The target was a DUF1257 domain-containing protein from an Armatimonadota bacterium, possibly just one domain of it: MSRYVMVKTQLRDLRLLRETLQGMGCSVQEGAAVRLMAGERRADLVAQTPAGSVGFVQAGEDVRAVGMEELLRREAFRRFLEQVTQQYARRQVMAEAERAGYRLVEETVEADNTIRLVVRRW

The starting binder was a 114-residue nanobody, numbered sequentially along its chain rather than by an antibody scheme: QVQLVESGGGLVQAGGSLRLSCAASGSVTSNDIYGWYRQAPGKQRELVAAIMNPKFRIYADSVKGRFTLSRDNAKNTVYLQMNSLKPEDTAVYYCNVLSGTNYWGQGTQVTVSS

The two are predicted to dock like this:
Amino acid sequence: MSRYVMVKTQLRDLRLLRETLQGMGCSVQEGAAVRLMAGERRADLVAQTPAGSVGFVQAGEDVRAVGMEELLRREAFRRFLEQVTQQYARRQVMAEAERAGYRLVEETVEADNTIRLVVRRW
Amino acid sequence: QVQLVESGGGLVQAGGSLRLSCAASGSVTSNDIYGWYRQAPGKQRELVAAIMNPKFRIYADSVKGRFTLSRDNAKNTVYLQMNSLKPEDTAVYYCNVLSGTNYWGQGTQVTVSS
Repeated sequence: MSRYVMVKTQLRDLRLLRETLQGMGCSVQEGAAVRLMAGERRADLVAQTPAGSVGFVQAGEDVRAVGMEELLRREAFRRFLEQVTQQYARRQVMAEAERAGYRLVEETVEADNTIRLVVRRW
Repeated sequence: QVQLVESGGGLVQAGGSLRLSCAASGSVTSNDIYGWYRQAPGKQRELVAAIMNPKFRIYADSVKGRFTLSRDNAKNTVYLQMNSLKPEDTAVYYCNVLSGTNYWGQGTQVTVSS
């Protein structure tokens, strides 16, 4: 019976992920171990989240979430990963926009949880 | 490797509407960032709108309320609905996908006459 799983994510950049997790208020450690029932496994990032301790590993072009199967199967984790993915995307797009001279003018969260941003160039 | 094909440009009178399409193929995912940029002669290319899953949209202030970006994930296609067009919207519109790096289409001309 395996208690360690790797879940594919849509995240690609560990540095941007670390910044995203920190911006969401998570404690993040680099090059740390994820605690399992039978010891530890290494991860590139370990975050302490409301859903529990979660690791992240760069696997080729993609980042994978890793940890105990019971934790990563929970609805709370699925919702957490959706929030991380959305904030990661926001951070990625805003970083590109700011480098091109744009600034944020308006941010709205719609009833279906869509984040709508409006930007303007100086 | 990513390939982008834009369509839907053309000539339209001010106040009119156009719908641009961009079909993406190759190494793309539903969570890559899809967008539209435009470039008028003698000006810098500028962001028009971008979309990513699950539920994130960004618009330039100059097109807010007039343009709507949508996506058909099954077809890897994004659409830009452009309403209430103005002469200042005249430009070459480029589709863009950010998937590790930026990929660009060849562009489609939109011309808005007064």

The site comprised a target helix around Ala89 and Val93, a strand running through Ile115, Leu117 and Val119, and loops carrying Gln10, Arg12 and Glu61. The nanobody's CDR2 paired with that strand through backbone hydrogen bonds, while its CDR1 reached Gln10 and the helix. Its framework added salt bridges, from Asp61 to target Arg120 and from Lys64 to target Glu106. All structures and binding effects described here were computed, and none was measured in a laboratory. Mutated residues always belong to the nanobody, and the residues they touch belong to the target.

The first variant was Met52Lys/Phe56Trp/Arg57Leu, all in CDR2. Met52 had rested on target Ala89 and Val93, Phe56 had lain between helix and strand, and Arg57 had made backbone bonds to Ile115 and Leu117. Predicted affinity was about the same, so the starting design remained the running best. Lys52 added a hydrogen bond to Gln92, Trp56 bonded to the Gln86 backbone but left Val93, and Leu57 touched Thr114. The extra contacts brought no net gain.

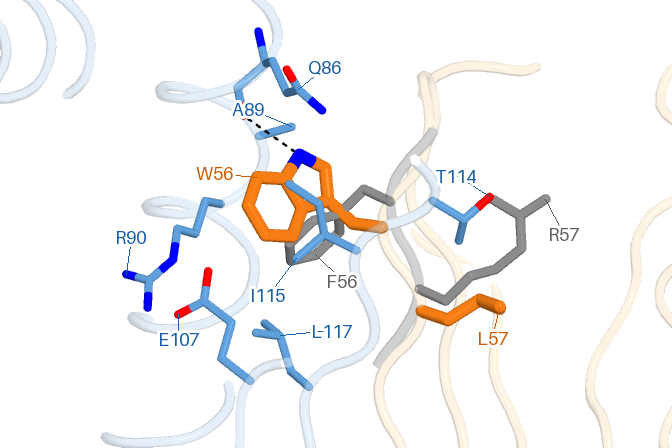
Phe56Trp and Arg57Leu near target Gln86, Arg90, Thr114 and Ile115, with old side chains gray, new ones orange and target residues blue. Here and below, any dashes link polar atoms that lie close in one sampled model; the text counts only contacts that most of the models share.

Phe56Tyr/Ile58Val/Tyr59Phe altered the same stretch. Phe56 had touched target Arg90, Val93, Ile115 and Leu117; Ile58 had touched Val93, Leu117 and Val119; and Tyr59 had leaned on Arg116. Predicted affinity hardly moved, and the variant was set aside. Tyr56 left Val93 and hydrogen-bonded to Gln87, while Val58 and Phe59 kept their predecessors' partners, as might be expected of such conservative changes.

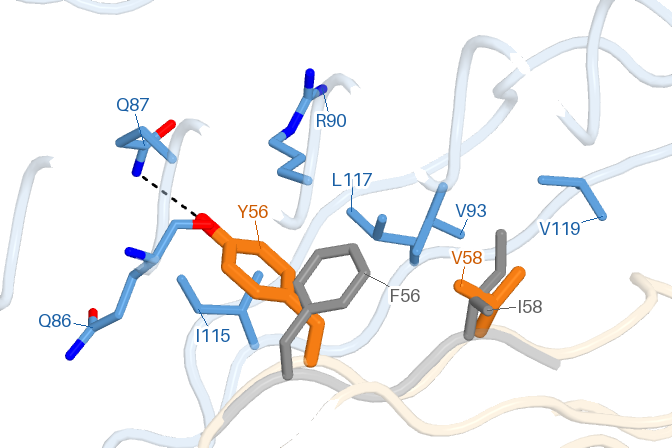
Phe56Tyr and Ile58Val beside target Gln87, Val93, Leu117 and Val119.

Tyr59Asn removed the ring that lay against target Arg116, at a position whose backbone bonded to Leu117 and Val119. There was no clear change in predicted affinity, and the starting design stayed. Asn59 lost the Arg116 contact but retained the strand pairing, suggesting that the backbone mattered more here than the ring.

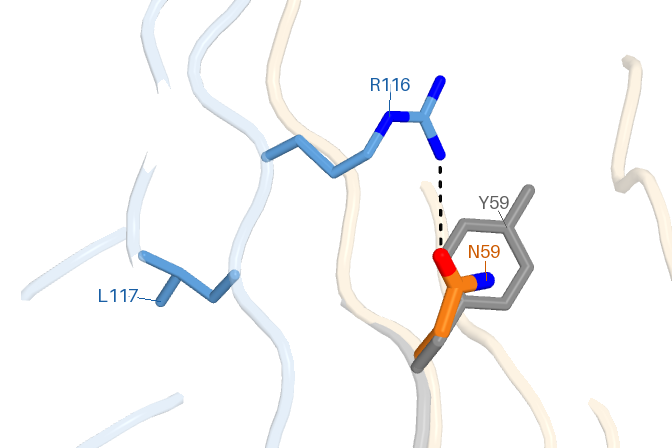
Tyr59Asn next to target Arg116 and Leu117.

Arg57Lys exchanged one positive side chain for another at a residue that met target Ile115 and Leu117 through its backbone. Predicted affinity was higher, and this became the running best. Lys57 made the same backbone bonds, so the contacts did not explain the gain.

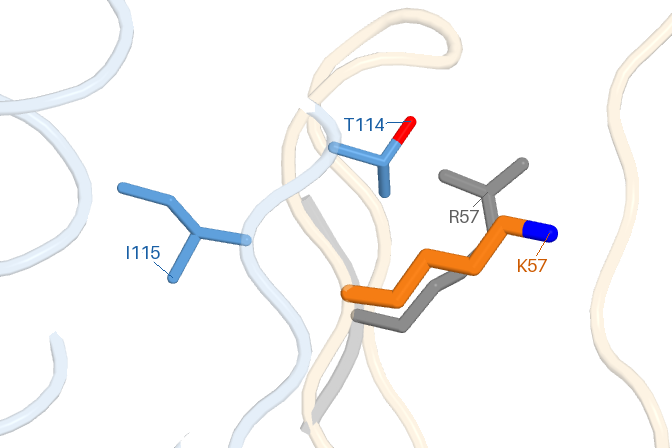
Arg57Lys near target Thr114 and Ile115.

Met52Val/Phe56Tyr/Ile58Leu was built on that design. There, Met52 touched target Ala89, Phe56 spread from Ala89, Arg90 and Val93 to Ile115 and Leu117, and Ile58 sat on Val93, Leu117 and Val119. The variant had higher predicted affinity, and all three mutations were carried forward. Val52 reached both Ala89 and Val93, Tyr56 settled on Gln86, Arg90 and Ile115, and Leu58 covered the same hydrophobic patch as before. In CDR1, binder Asp32 gained a salt bridge to target Arg12. A better fit against the helix may have helped, though no single mutation could be credited.

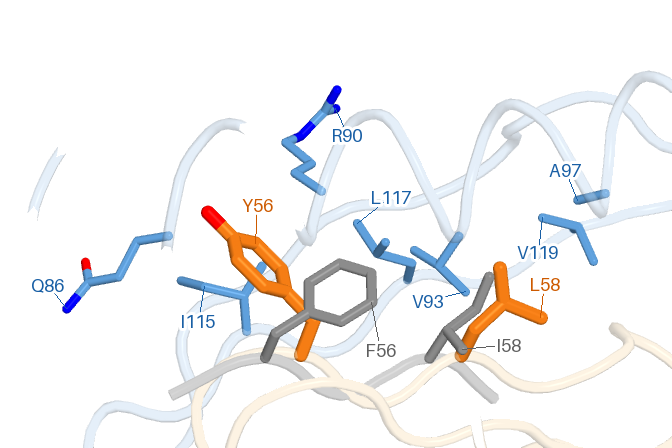
Phe56Tyr and Ile58Leu among target Gln86, Arg90, Val93, Leu117 and Val119.

Ser30Glu/Ile33Leu/Pro54Asp spanned CDR1 and CDR2. Ser30 had only grazed target Gln10 and Pro54 had brushed Thr114, whereas Ile33 lay against Gln92, Val93 and Glu96. Predicted affinity rose, making this the running best. Leu33 kept the same helix partners, Glu30 had no lasting contact, and Asp54 stayed peripheral. New hydrogen bonds joined binder Asn31 to target Gln10 and binder Tyr37 to target Glu96, so the benefit may have come indirectly, through how neighbouring residues sat.

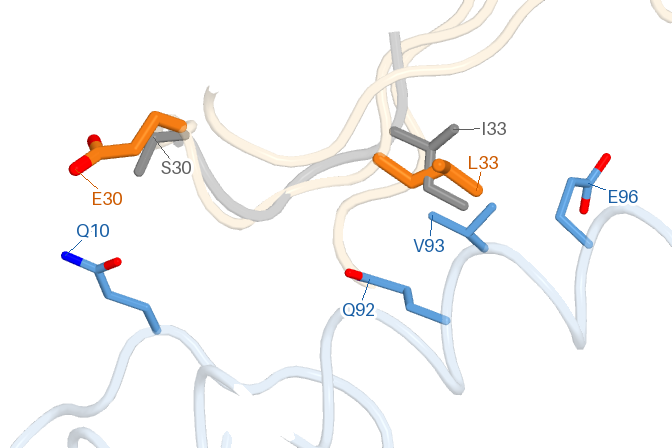
Ile33Leu and Ser30Glu with target Gln10, Gln92, Val93 and Glu96.

Asn31Leu replaced a CDR1 amide that hydrogen-bonded to target Gln10 and touched Thr85. Predicted affinity was lower, and the mutation was dropped. Leu31 reached further, to Leu11, Tyr88, Ala89 and Gln92, but its bond to Gln10 was gone and binder Thr29 also let go of that residue. Accommodating the leucine may have displaced the loop, a reminder that touching more residues need not mean a better fit.

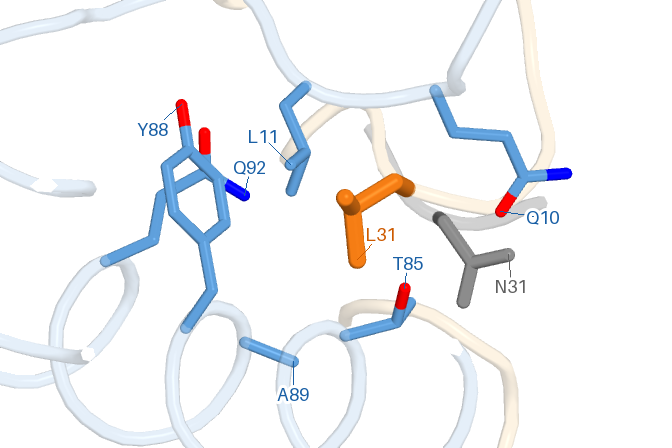
Asn31Leu amid target Gln10, Leu11, Thr85, Tyr88, Ala89 and Gln92.

Asp32Gln/Leu58Phe/Ser99Tyr changed one residue in each CDR. Asp32 had formed the salt bridge to target Arg12, Ser99 had hydrogen-bonded to the same arginine, and Leu58 had covered Val93, Leu117 and Val119. Predicted affinity fell steeply, leaving the running best in place. Tyr99 still bonded to Arg12, but neutral Gln32 lost the salt bridge and Phe58 no longer met Val119. Either the missing charge or the ring's shape could have been responsible.

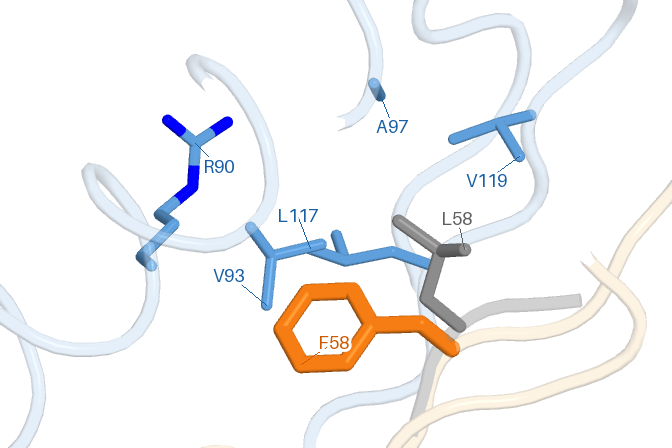
Leu58Phe facing target Val93, Leu117 and Val119.

Asn31Phe put an aromatic ring in place of the amide that contacted target Gln10 and Thr85. Predicted affinity was essentially unchanged, so Asn31 stayed. Phe31 lay against both residues without a hydrogen bond, which suggested that this bond was dispensable. Unlike leucine, the ring kept to the original partners and spared the hydrogen bond from binder Thr29 to Gln10.

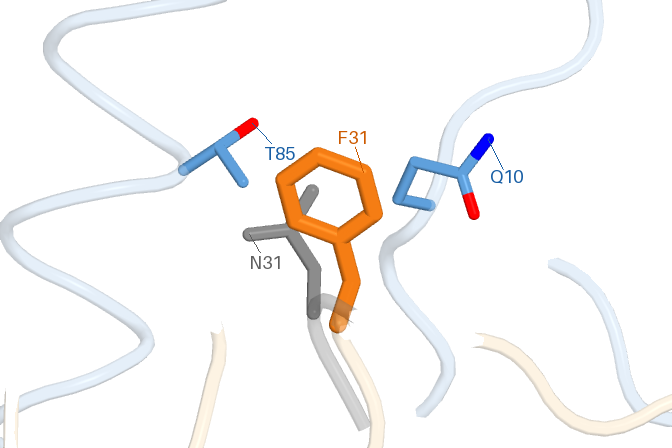
Asn31Phe against target Gln10 and Thr85.

In Asp32Tyr/Val52His/Thr101Lys, the outgoing residues were the salt-bridge partner of target Arg12, the valine on Ala89 and Val93, and a CDR3 threonine that skimmed Glu61. The result was a much lower predicted affinity, and none was kept. Tyr32 lay against Arg12 and bonded to Glu61, His52 bonded to Gln92, and Lys101 found no stable partner. These bonds apparently could not offset the other changes, including loss of the salt bridge and of CDR1's hydrogen bonds to Gln10.

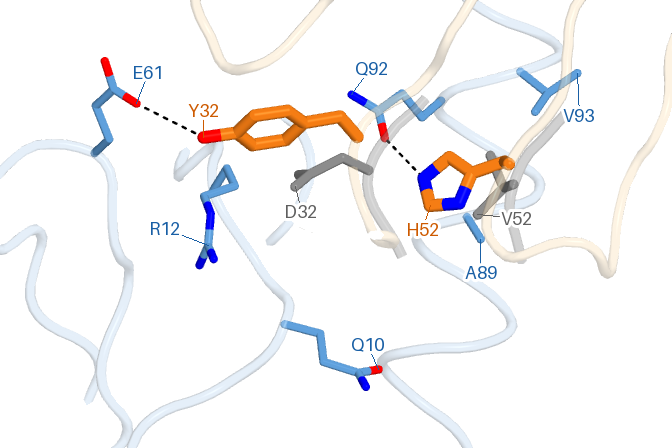
Val52His and Asp32Tyr with target Arg12, Glu61, Ala89, Gln92 and Val93.

Asn31Thr/Asp54Gly/Tyr56Arg altered the residue bonded to target Gln10, one lying close to Thr114, and the ring that now rested on Ala89, Arg90 and Ile115. Predicted affinity was far lower, and the variant was discarded. No reliable bound arrangement emerged, so its contacts could not be read. Placing an arginine beside target Arg90 may have traded aromatic packing for charge repulsion, although the other mutations could also have contributed.

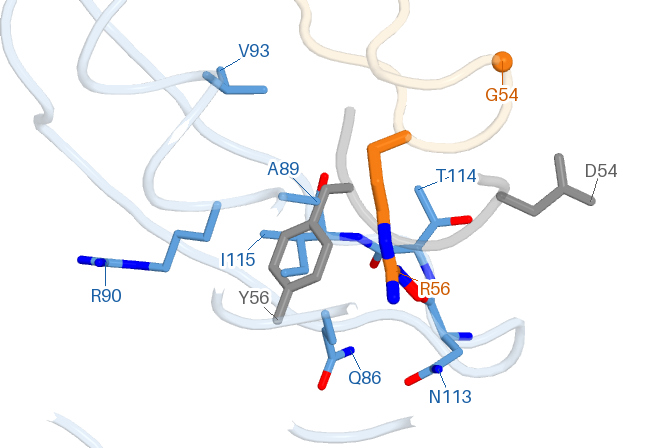
Tyr56Arg and Asp54Gly near target Ala89, Arg90, Thr114 and Ile115.

Asp54Glu/Lys57Trp/Gly100Gln enlarged three side chains. Asp54 had been marginally in touch with target Thr114, Lys57 had paired with the strand, and Gly100 had just reached Arg12 and Glu61. The running best held, because predicted affinity was lower. Glu54 remained peripheral, Trp57 added packing on Thr114, and Gln100 met Gln58 and Glu61. Meanwhile binder Ser99 and Thr29 lost their hydrogen bonds to Arg12 and Gln10, so the added bulk may have shifted the loops.

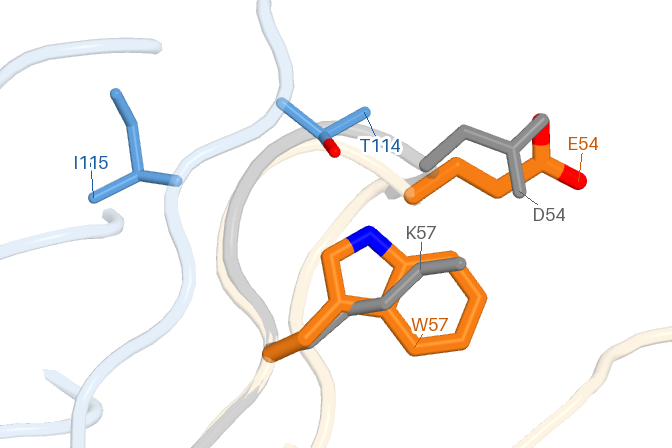
Lys57Trp and Asp54Glu beside target Thr114 and Ile115.

Leu58Asn swapped the leucine on target Val93, Leu117 and Val119 for a polar residue of similar size. On its own, this sent predicted affinity sharply lower and was rejected. The complex could no longer be modelled with confidence. An amide buried against those hydrocarbon side chains would give up water without finding hydrogen-bond partners, which was the likely cost.

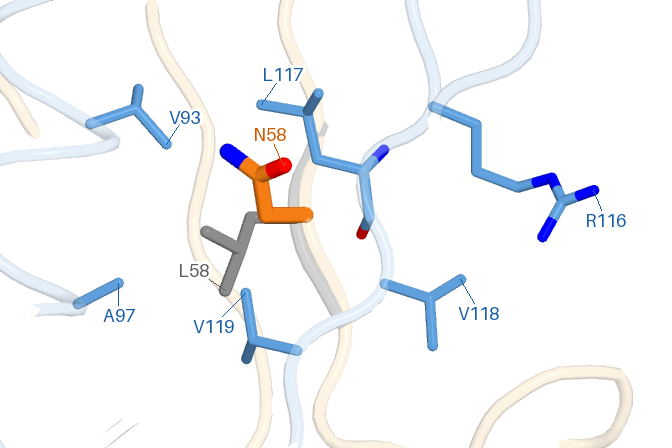
Leu58Asn, overlaid on the running best's pose, facing target Val93, Leu117 and Val119.

Leu33Ile/Tyr56Phe/Leu58Ile restored three starting residues. Leu33 had touched target Gln92, Val93 and Glu96; Tyr56 had touched Ala89, Arg90 and Ile115; and Leu58 had filled the hydrophobic patch. Predicted affinity dropped a long way, and the reversions were not adopted. Phe56 and Ile58 kept those partners, but Ile33 lost Glu96. The hydrogen bonds from binder Tyr37 to target Glu96 and binder Tyr103 to target Glu61 also vanished. Isoleucine branches closer to the backbone than leucine and may have fitted this design less well, though the contacts only partly explained so large a fall.

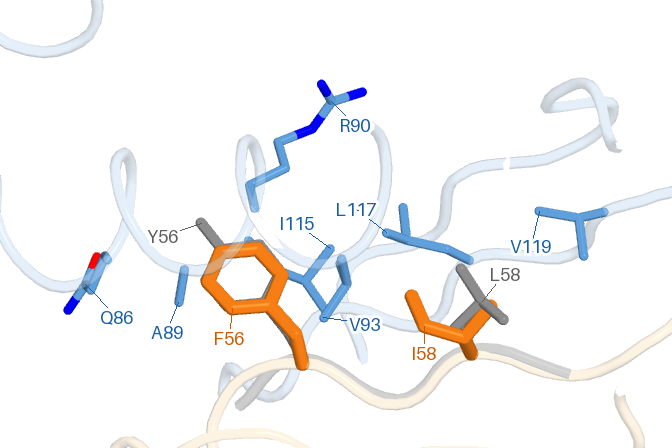
Tyr56Phe and Leu58Ile with target Arg90, Val93, Ile115, Leu117 and Val119.

Lys55Tyr/Leu58Phe/Gly100Asn changed the lysine that paired with and lay against target Ile115, the leucine on the hydrophobic patch, and the glycine near Arg12 and Glu61. This combination gave much lower predicted affinity and was not kept. Tyr55 held the backbone bond but packed on Gln86 instead, while Asn100 pressed against Arg12 and Glu61. Phe58 reached Met94 and again lost Val119, strengthening the suspicion that a ring suited this patch poorly.

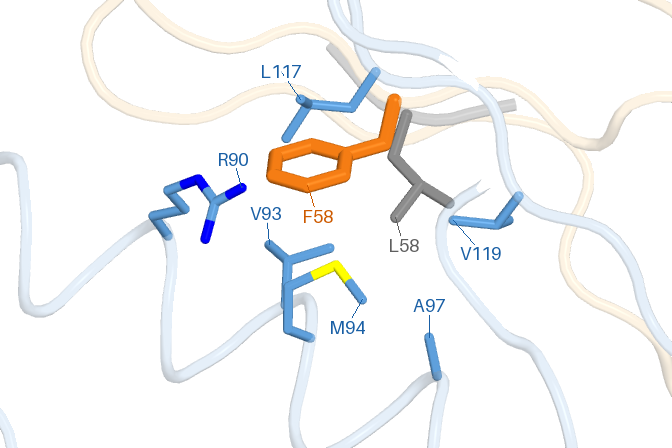
Leu58Phe near target Val93, Met94, Leu117 and Val119.

Thr29Gln lengthened a CDR1 residue that touched and hydrogen-bonded to target Gln10. Predicted affinity stayed level, and Thr29 was retained. Gln29 bonded to the Thr9 backbone and lay against Gln10 and Arg12, while binder Glu30 and Asn31 formed backbone-mediated bonds with Gln10. The two loops seemed able to meet in more than one comparable way.

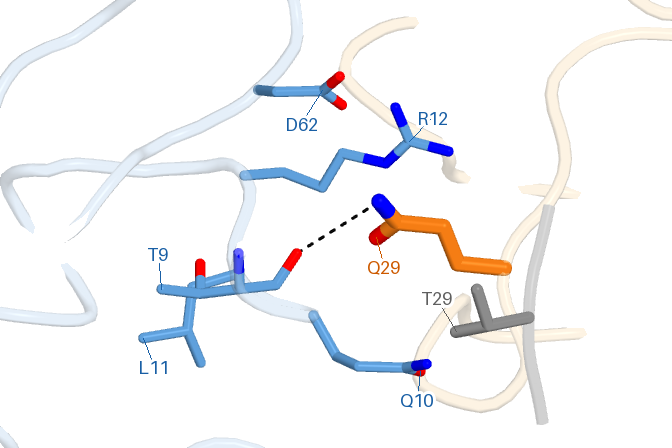
Thr29Gln alongside target Thr9, Gln10 and Arg12.

Thr29Gly/Leu58Phe/Tyr59Pro replaced the threonine on target Gln10, the leucine on the hydrophobic patch, and the tyrosine whose backbone paired with Leu117 and Val119. Far lower predicted affinity ruled it out, and no dependable pose was obtained. Proline lacks the backbone NH used in strand pairing, so it plausibly broke what Asn59 and Phe59 had preserved. With Phe58 and Gly29 also present, the cause remained uncertain.

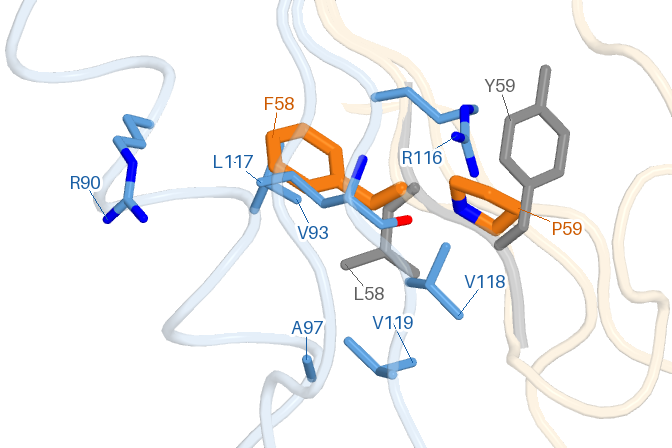
Leu58Phe and Tyr59Pro, overlaid on the running best's pose, beside target Val93, Arg116, Leu117 and Val119.

Tyr56Phe/Tyr59Phe/Leu98Ile removed the hydroxyls from the rings on target Arg90 and Arg116 and changed a CDR3 leucine that scarcely reached Gln92 and Glu96. Predicted affinity was comparable, so the running best stood. Both phenylalanines kept the tyrosines' contacts, and Ile98 rested on Glu96. The hydroxyls thus appeared unnecessary, pointing to the isoleucines as the likelier problem in Leu33Ile/Tyr56Phe/Leu58Ile.

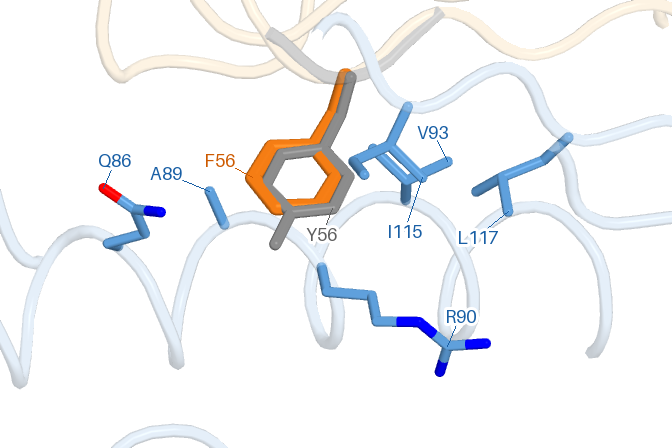
Tyr56Phe among target Ala89, Arg90 and Ile115.

The best design overall carried Ser30Glu/Ile33Leu/Met52Val/Pro54Asp/Phe56Tyr/Arg57Lys/Ile58Leu, with a confidently modelled interface and far higher predicted affinity than the start: QVQLVESGGGLVQAGGSLRLSCAASGSVTENDLYGWYRQAPGKQRELVAAIVNDKYKLYADSVKGRFTLSRDNAKNTVYLQMNSLKPEDTAVYYCNVLSGTNYWGQGTQVTVSS

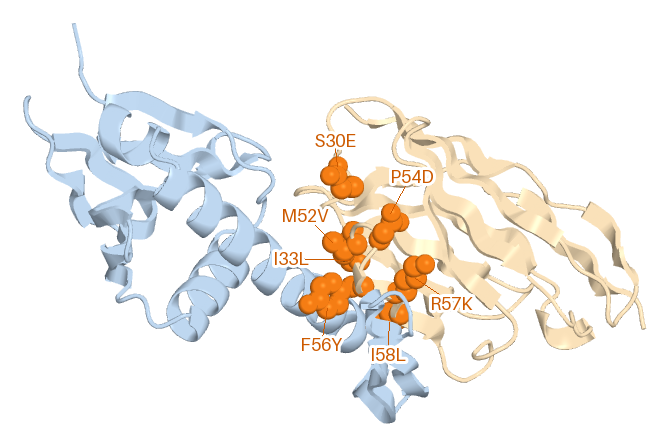
The whole final complex, with the target pale blue, the binder pale orange and side chains that differ from the start shown as orange spheres.

For this target, the predictions favored a CDR2 that paired with the strand through the backbones of binder residues 55, 57 and 59 and placed an aliphatic side chain at 58 on target Val93, Leu117 and Val119. Leucine served there in the best design, asparagine was very costly, and phenylalanine appeared only in combinations with much lower predicted affinity. Lysine was preferred to arginine at 57, an aromatic ring suited 56, and 59 tolerated tyrosine, phenylalanine or asparagine.

Around that core, the favored binder had Leu33 and Val52 on the target helix, Asp32 paired with target Arg12, and its original framework salt bridges. Positions 29 and 31 allowed some variation, though leucine at 31 was disfavored. On the weaker evidence of combined mutations, the predictions argued against removing the charge at 32, placing arginine at 56 or proline at 59, and enlarging Gly100.